Nanobody mutations against a Thermotogota SCP2 domain

Target, an SCP2 domain-containing protein from Thermotogota: MTAEKIARIIKEHFDEISVGDFSGTFQIIVHGETSEAFSFIFSEGKMEFAKGKIDNPDCTIETDEATFQALLEGTKRPMAAFMTGKLKVTGNLDLALKFGQMLG

Starting binder, a nanobody (VHH): QVQLQESGGGLVQAGGSLRLSCTYSGQTSSIFAMGWFRQAPGKERETVATIVFKYNFPQYADAVKGRFTISRDNAKDTVYLEMNSLKPEDTAVYYCASVSPTENGGFYRNWGQGTQVTVSS

The site is a largely hydrophobic helical surface formed by the target's Met79, Phe82, Met83, Leu93 and Leu97. Arg77 and Asp94 supply charge, and a strand carrying Lys88, Val89 and Thr90 leads to Gly91. Numbering is sequential along each chain, not by an antibody scheme. All structures and outcomes here are model predictions, untested by experiment. Each step mutates the running best and is compared with it.

Step 1. Checked computationally, Y55F with V99A looks like a large downgrade. In CDR2, Tyr55 hydrogen-bonds to target Asp94 and touches Leu97; in CDR3, Val99 rests on target Phe82 and Met83. The variant has no reliable pose, so the missing hydroxyl and reduced packing are only suspects. The starting design stays.

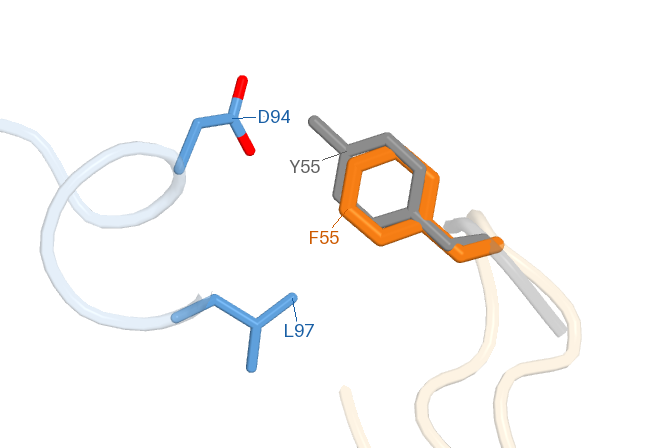
Y55F laid onto the earlier pose near target Asp94 and Leu97, with the old side chain gray, the new one orange and target residues blue. Throughout, dashed lines are the polar contacts of just the one model drawn; some don't hold up in repeat predictions, and the text doesn't count them.

Step 2. The binder is changed by K54N and R109W, and predicted binding is impaired. Lys54 in CDR2 forms a salt bridge with target Asp94, while Arg109 in CDR3 hydrogen-bonds to the backbone of target Phe82 and Met83. Both charges go, and no dependable pose emerges to separate the effects. Neither mutation is kept.

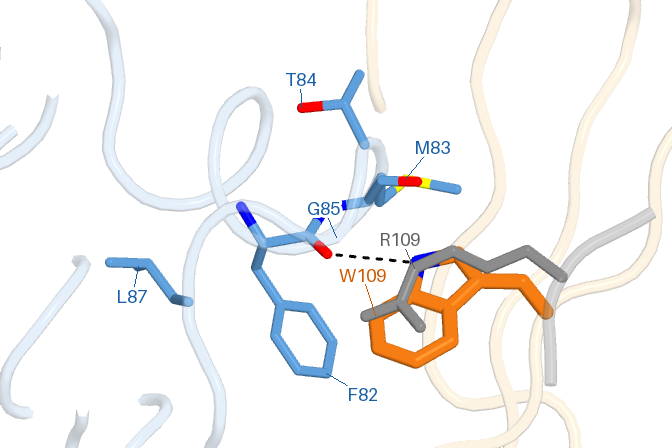
R109W near target Phe82, Met83 and Gly85.

Step 3. Variant A33P with F107Y gives a predicted affinity gain and becomes the running best. In CDR1, Ala33 only grazes the target, whereas proline packs against its Met79, Phe82 and Met83. In CDR3, Tyr107 retains phenylalanine's contacts with target Phe82 and Leu93, reaches Val89, and hydrogen-bonds to the Gly91 and Leu93 backbone. Binder Gly105 also gains a backbone bond to target Gly91, though binder Phe32 leaves Phe82. Either mutation could contribute.

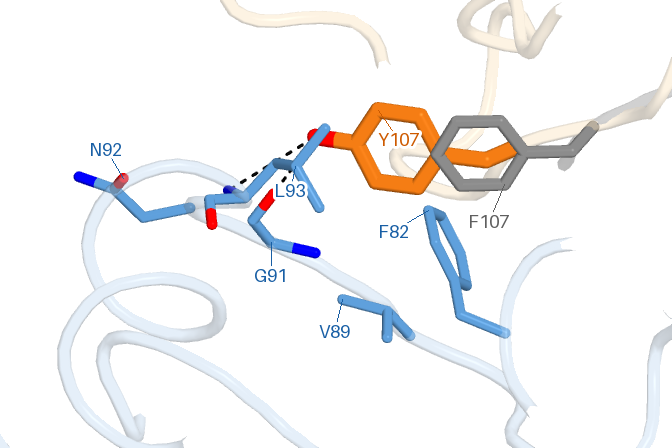
F107Y among target Phe82, Val89, Gly91 and Leu93.

Step 4. For M34A with R109T, predicted affinity is sharply up, and both are carried forward. Binder position 34 in CDR1 hardly reaches target Met83 before or after. Thr109 trades arginine's backbone bonds to target Phe82 and Leu87 for one to Met83, still packing on that residue. A short polar side chain may be cheaper to immobilize, but the contacts do not explain so large a gain.

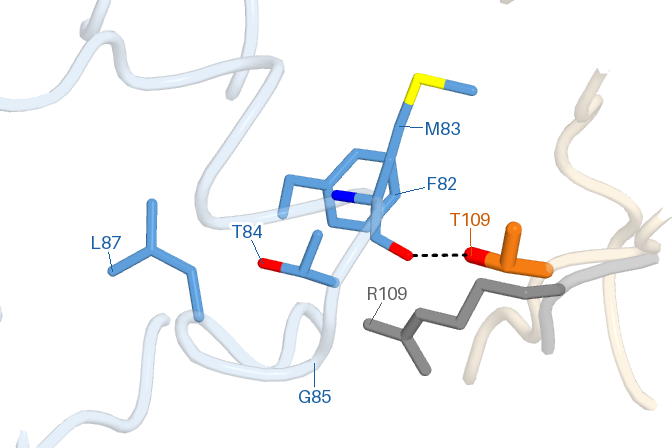
R109T near target Phe82, Met83 and Leu87.

Step 5. Y55F with G106R looks like a downgrade in the model and is dropped. Phe55 touches target Leu97 but cannot make tyrosine's hydrogen bond to Asp94. In CDR3, Arg106 packs on target Thr90, which glycine only brushes. The lost hydrogen bond is the likelier cost, consistent with step 1.

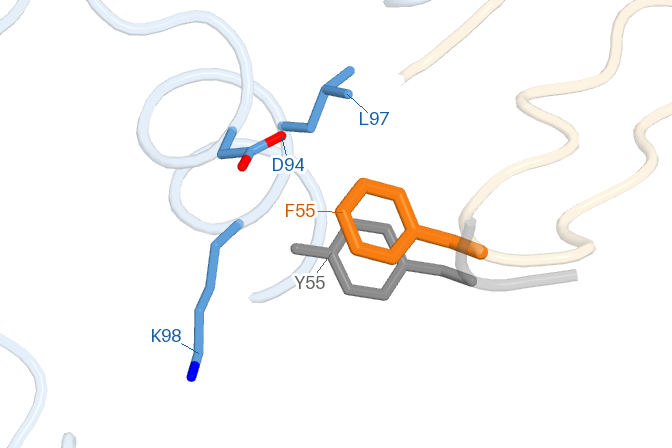
Y55F beside target Asp94, Leu97 and Lys98.

Step 6. A34S and V52I have no net predicted effect on binding, so the running best stands. Ser34 stays as marginal to target Met83 as alanine, and Ile52 in CDR2 meets the same target Met79 and Leu97 as valine. These conservative swaps appear tolerated but add nothing.

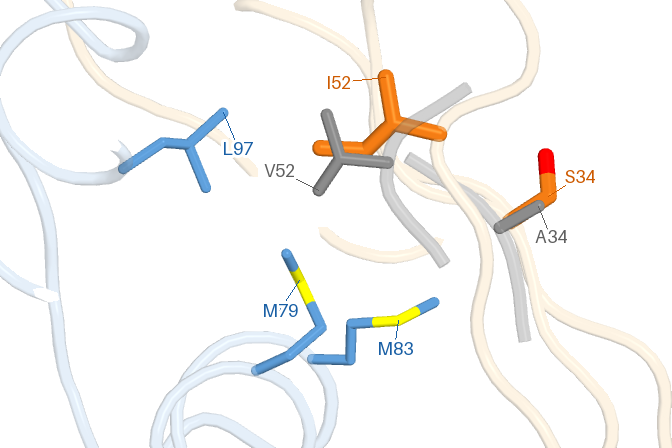
V52I and A34S near target Met79, Met83 and Leu97.

Step 7. Variant F57Y with Y107G shows a large predicted affinity loss and is discarded. Position 57 in CDR2 touches target Gln101 with either ring. Gly107 gives up tyrosine's packing on target Phe82, Val89 and Leu93 and its backbone hydrogen bonds, and binder Gly105 loses its bond to Gly91. Removing that ring probably does much of the damage.

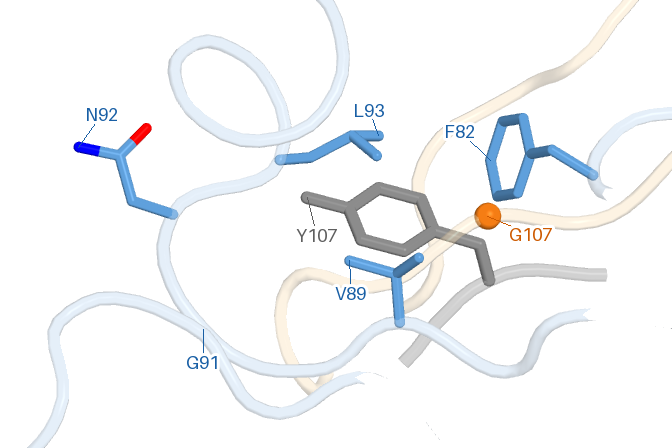
Y107G among target Phe82, Val89, Gly91 and Leu93.

Step 8. With A34P and A97E, predicted affinity is far down, and neither is kept. Both binder alanines, the latter at the base of CDR3, make only glancing contact with target Met83. No trustworthy pose results. Proline may disturb the nanobody's backbone, or glutamate may put charge in hydrophobic surroundings.

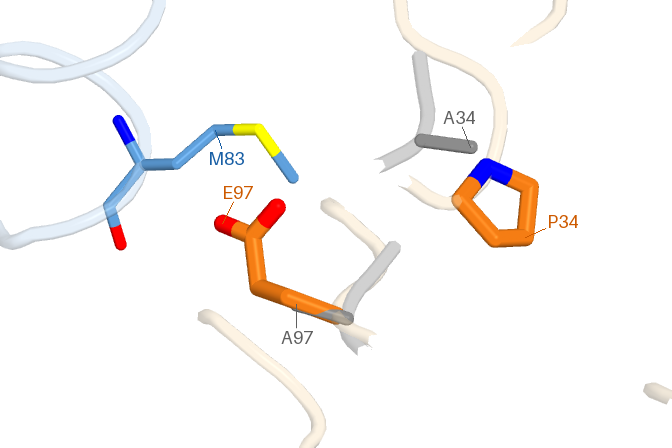
A97E and A34P laid onto the earlier pose near target Met83.

Step 9. On computation, A34V with F57Y looks like a severe downgrade and is set aside. Binder Ala34 scarcely meets target Met83, and Phe57 lies against target Gln101. With no reliable pose, contacts cannot explain the result. F57Y also features in step 7, so it cannot be assumed harmless.

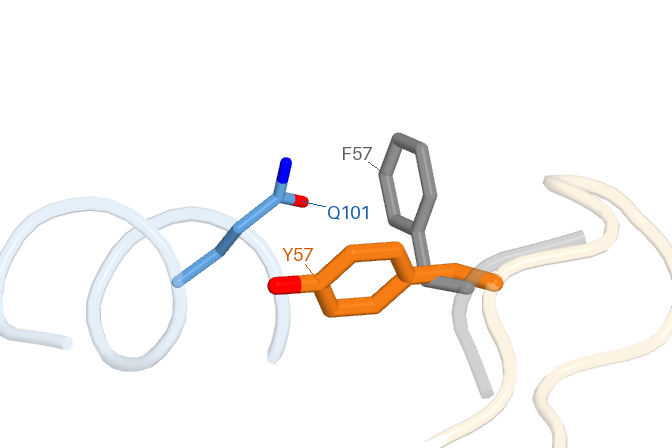
F57Y laid onto the earlier pose beside target Gln101.

Step 10. The binder takes T102D and G106R, and predicted binding is enhanced, making this the running best. Position 102 in CDR3 has no stable target contact either way. Arg106 now packs along target Lys88 despite their like charges, and binder Tyr107 gains a backbone-to-backbone bond with target Val89. Binder Thr47 loses contact with target Ala80, and Tyr55 keeps its bond to Asp94 but packs less. Better pairing with the strand may explain the gain, though G106R loses in step 5 with a different partner.

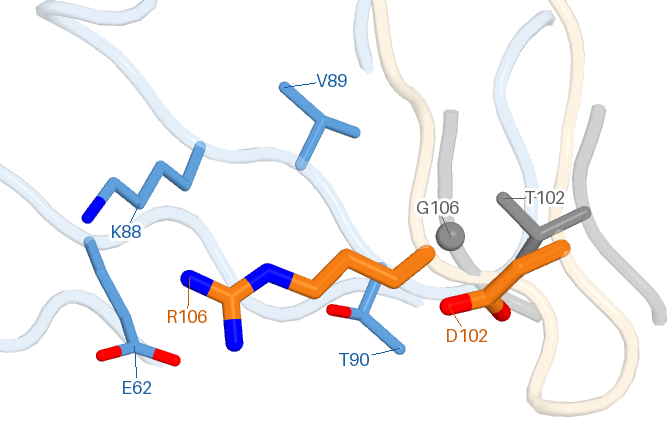
G106R and T102D with target Glu62, Lys88, Val89 and Thr90.

Step 11. Variant V52M with R106Q brings a predicted affinity loss and is not retained. Met52 touches target Leu97 as valine does. Gln106 removes the like-charge pairing but moves from target Lys88 to Thr90, while binder Phe32 loses target Leu93 and Pro33 shifts from Met83 to Leu93. Any electrostatic relief seems outweighed by altered packing.

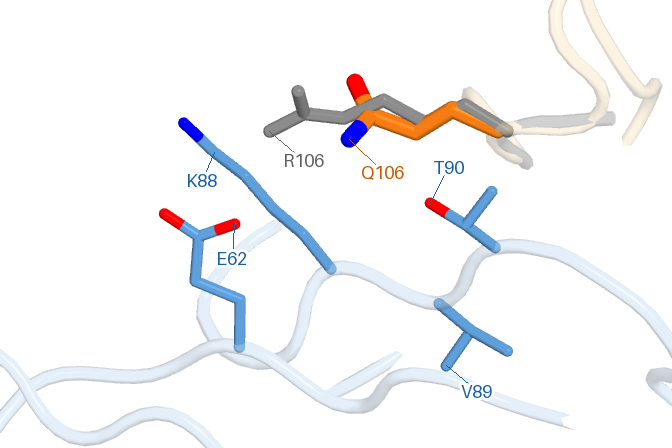
R106Q near target Glu62, Lys88 and Thr90.

Step 12. P33V with Y55N sends predicted affinity steeply down, and the running best holds. Binder Pro33 sits against target Met79, Phe82 and Met83, and Tyr55 bonds to Asp94. The variant yields no credible pose. Valine lacks proline's backbone restraint, and asparagine may be too short to reach the aspartate.

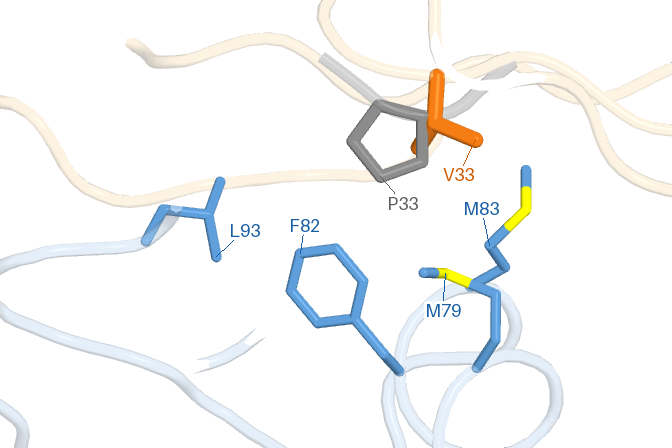
P33V near target Met79, Phe82, Met83 and Leu93.

Step 13. In the model, A34L with A97L looks like a major downgrade and is dropped. The binder's new Leu97 packs on target Met83, while Leu34 remains peripheral, like the alanines before. However, binder Pro33 loses target Met79, Phe32 loses Leu93, and Tyr107 loses its bond to Gly91. The added bulk may displace more useful contacts.

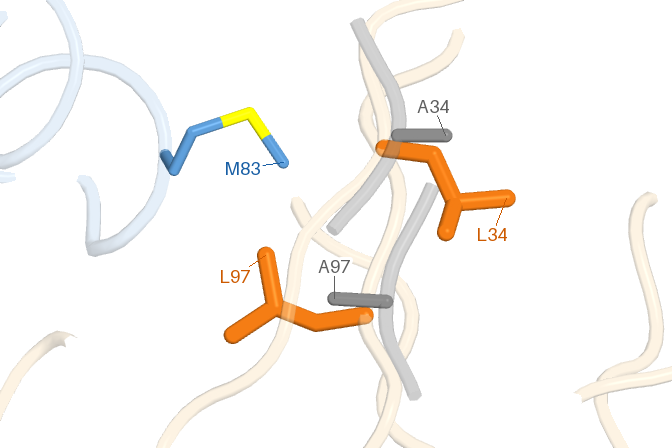
A97L and A34L beside target Met83.

Step 14. Y55Q and G105E strongly impair predicted binding, and both are discarded. Binder Tyr55 bonds to target Asp94, and Gly105 pairs backbone to backbone with target Gly91. No dependable pose is found. Glutamine lacks the ring that positions tyrosine's hydroxyl, and glutamate may strain a loop suited to glycine.

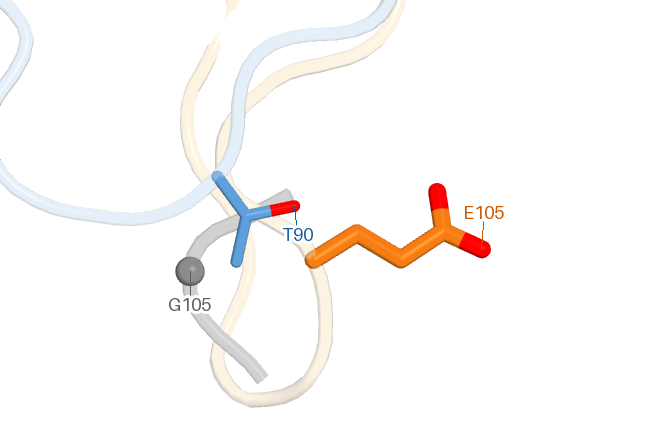
G105E laid onto the earlier pose near target Thr90.

Step 15. Variant I31Y with R106L gives a large predicted affinity loss and is not kept. Ile31 in CDR1 packs on target Asp94 and Leu97, and Arg106 on target Lys88. Tyrosine may crowd the helix, or leucine may suit the polar strand surface poorly, but without a reliable pose neither is established.

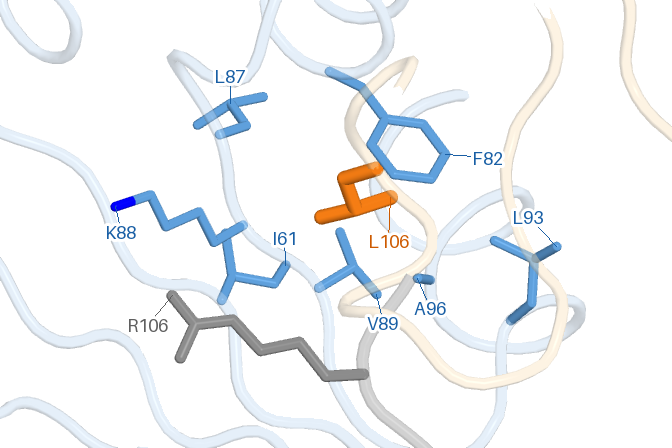
R106L laid onto the earlier pose near target Phe82, Lys88, Val89 and Leu93.

Step 16. For V99Y with G105H, predicted affinity is far down, leaving the running best unchanged. His105 preserves the backbone bond to target Gly91. Tyr99 extends beyond valine's partners, target Phe82 and Met83, to Val89 and Leu93. Yet binder Pro33 and Tyr107 both lose Phe82, and Tyr107 loses its Gly91 bond. The new ring seems to compete with its neighbors for space.

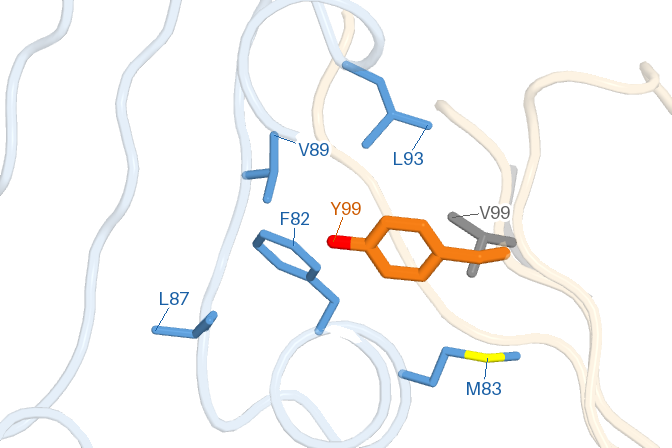
V99Y among target Phe82, Met83, Val89 and Leu93.

Step 17. N104S with Y107L looks like a steep computed downgrade and is set aside. In CDR3, Ser104 loses asparagine's faint contact with target Thr90. Leu107 still packs on target Phe82, Val89 and Leu93, but the hydrogen bonds to the Val89 and Gly91 backbone disappear. Hydrophobic contact alone appears insufficient here.

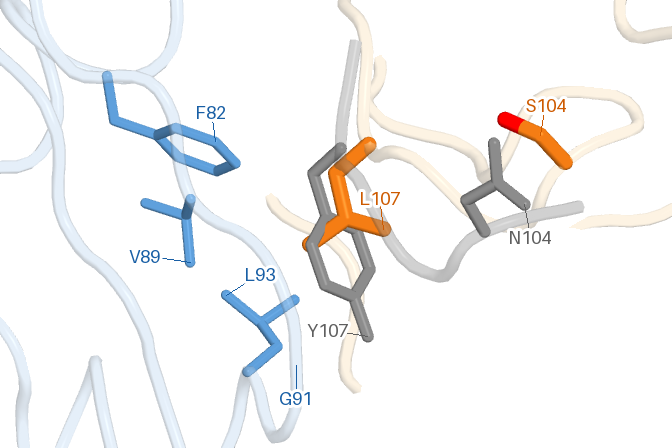
Y107L and N104S with target Phe82, Val89, Gly91 and Leu93.

Step 18. The binder is changed by K54I and V99F, which greatly impair predicted binding and are dropped. Lys54 by now only skims target Asp94, and isoleucine makes no lasting contact. Phe99 meets target Phe82 and Met83 as valine does, but binder Pro33 loses Met79 and Phe82. As in step 16, crowding is a plausible cause.

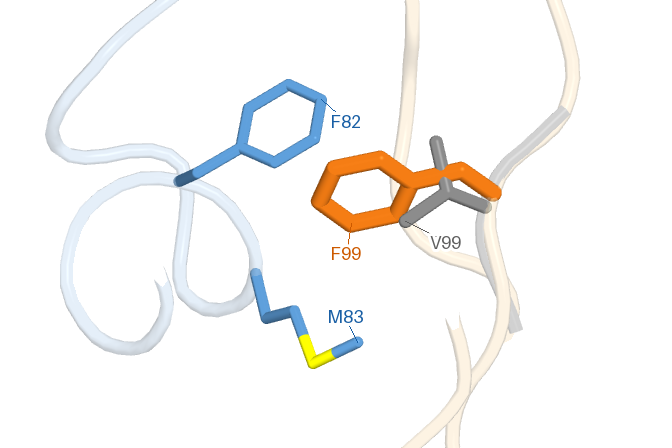
V99F against target Phe82 and Met83.

Step 19. Variant A97S with V99I shows a predicted affinity loss and is not adopted. Binder Ser97, like alanine, just grazes target Met83, and Ile99 keeps valine's contacts with target Phe82 and Met83. The unchanged contacts leave this loss unexplained.

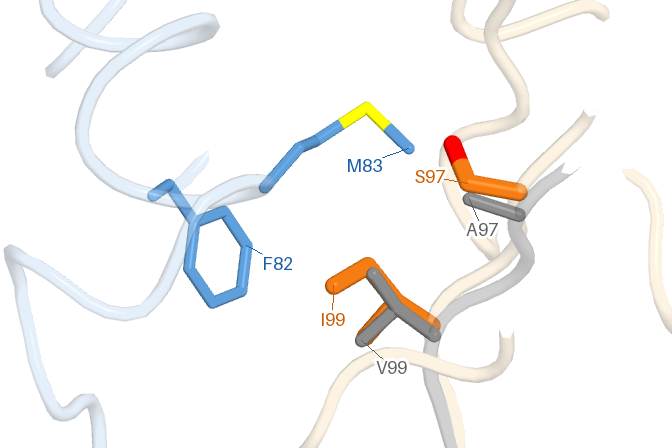
V99I and A97S near target Phe82 and Met83.

The overall best is the step 10 design, carrying A33P, M34A, T102D, G106R, F107Y and R109T. It has a confidently modelled interface and is predicted to bind far better than the start.

Final sequence: QVQLQESGGGLVQAGGSLRLSCTYSGQTSSIFPAGWFRQAPGKERETVATIVFKYNFPQYADAVKGRFTISRDNAKDTVYLEMNSLKPEDTAVYYCASVSPDENGRYYTNWGQGTQVTVSS

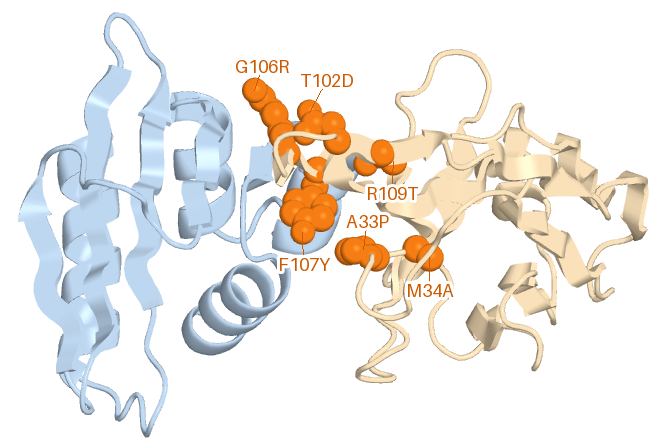
The whole final complex, with the target pale blue, the binder pale orange and side chains that differ from the start as orange spheres.

Because mutations come in pairs, preferences at single positions are inferences. The predictions favor covering the target's Met79, Phe82 and Met83 with compact binder side chains, Pro33 and Val99, supported by Phe37 and Thr50. Binder Ile31, Phe32 and Val52 extend the hydrophobic cover to target Leu93 and Leu97.

Around that patch, the predictions favor well-placed polar groups. Binder Tyr107 combines ring packing with bonds to the target's Val89 and Gly91 backbone, helped by Gly105, while Arg106 lies along target Lys88. Binder Tyr55 bonds to target Asp94, Thr109 to the Met83 backbone, and framework Asp62 forms a salt bridge with target Arg77.

The predictions argue against replacing either binder Tyr55 or Tyr107, putting a ring at 99, or moving away from Ala97 and Phe57. At position 34 they favor alanine or serine. Added bulk is best avoided wherever it pushes Pro33 or Tyr107 off the target.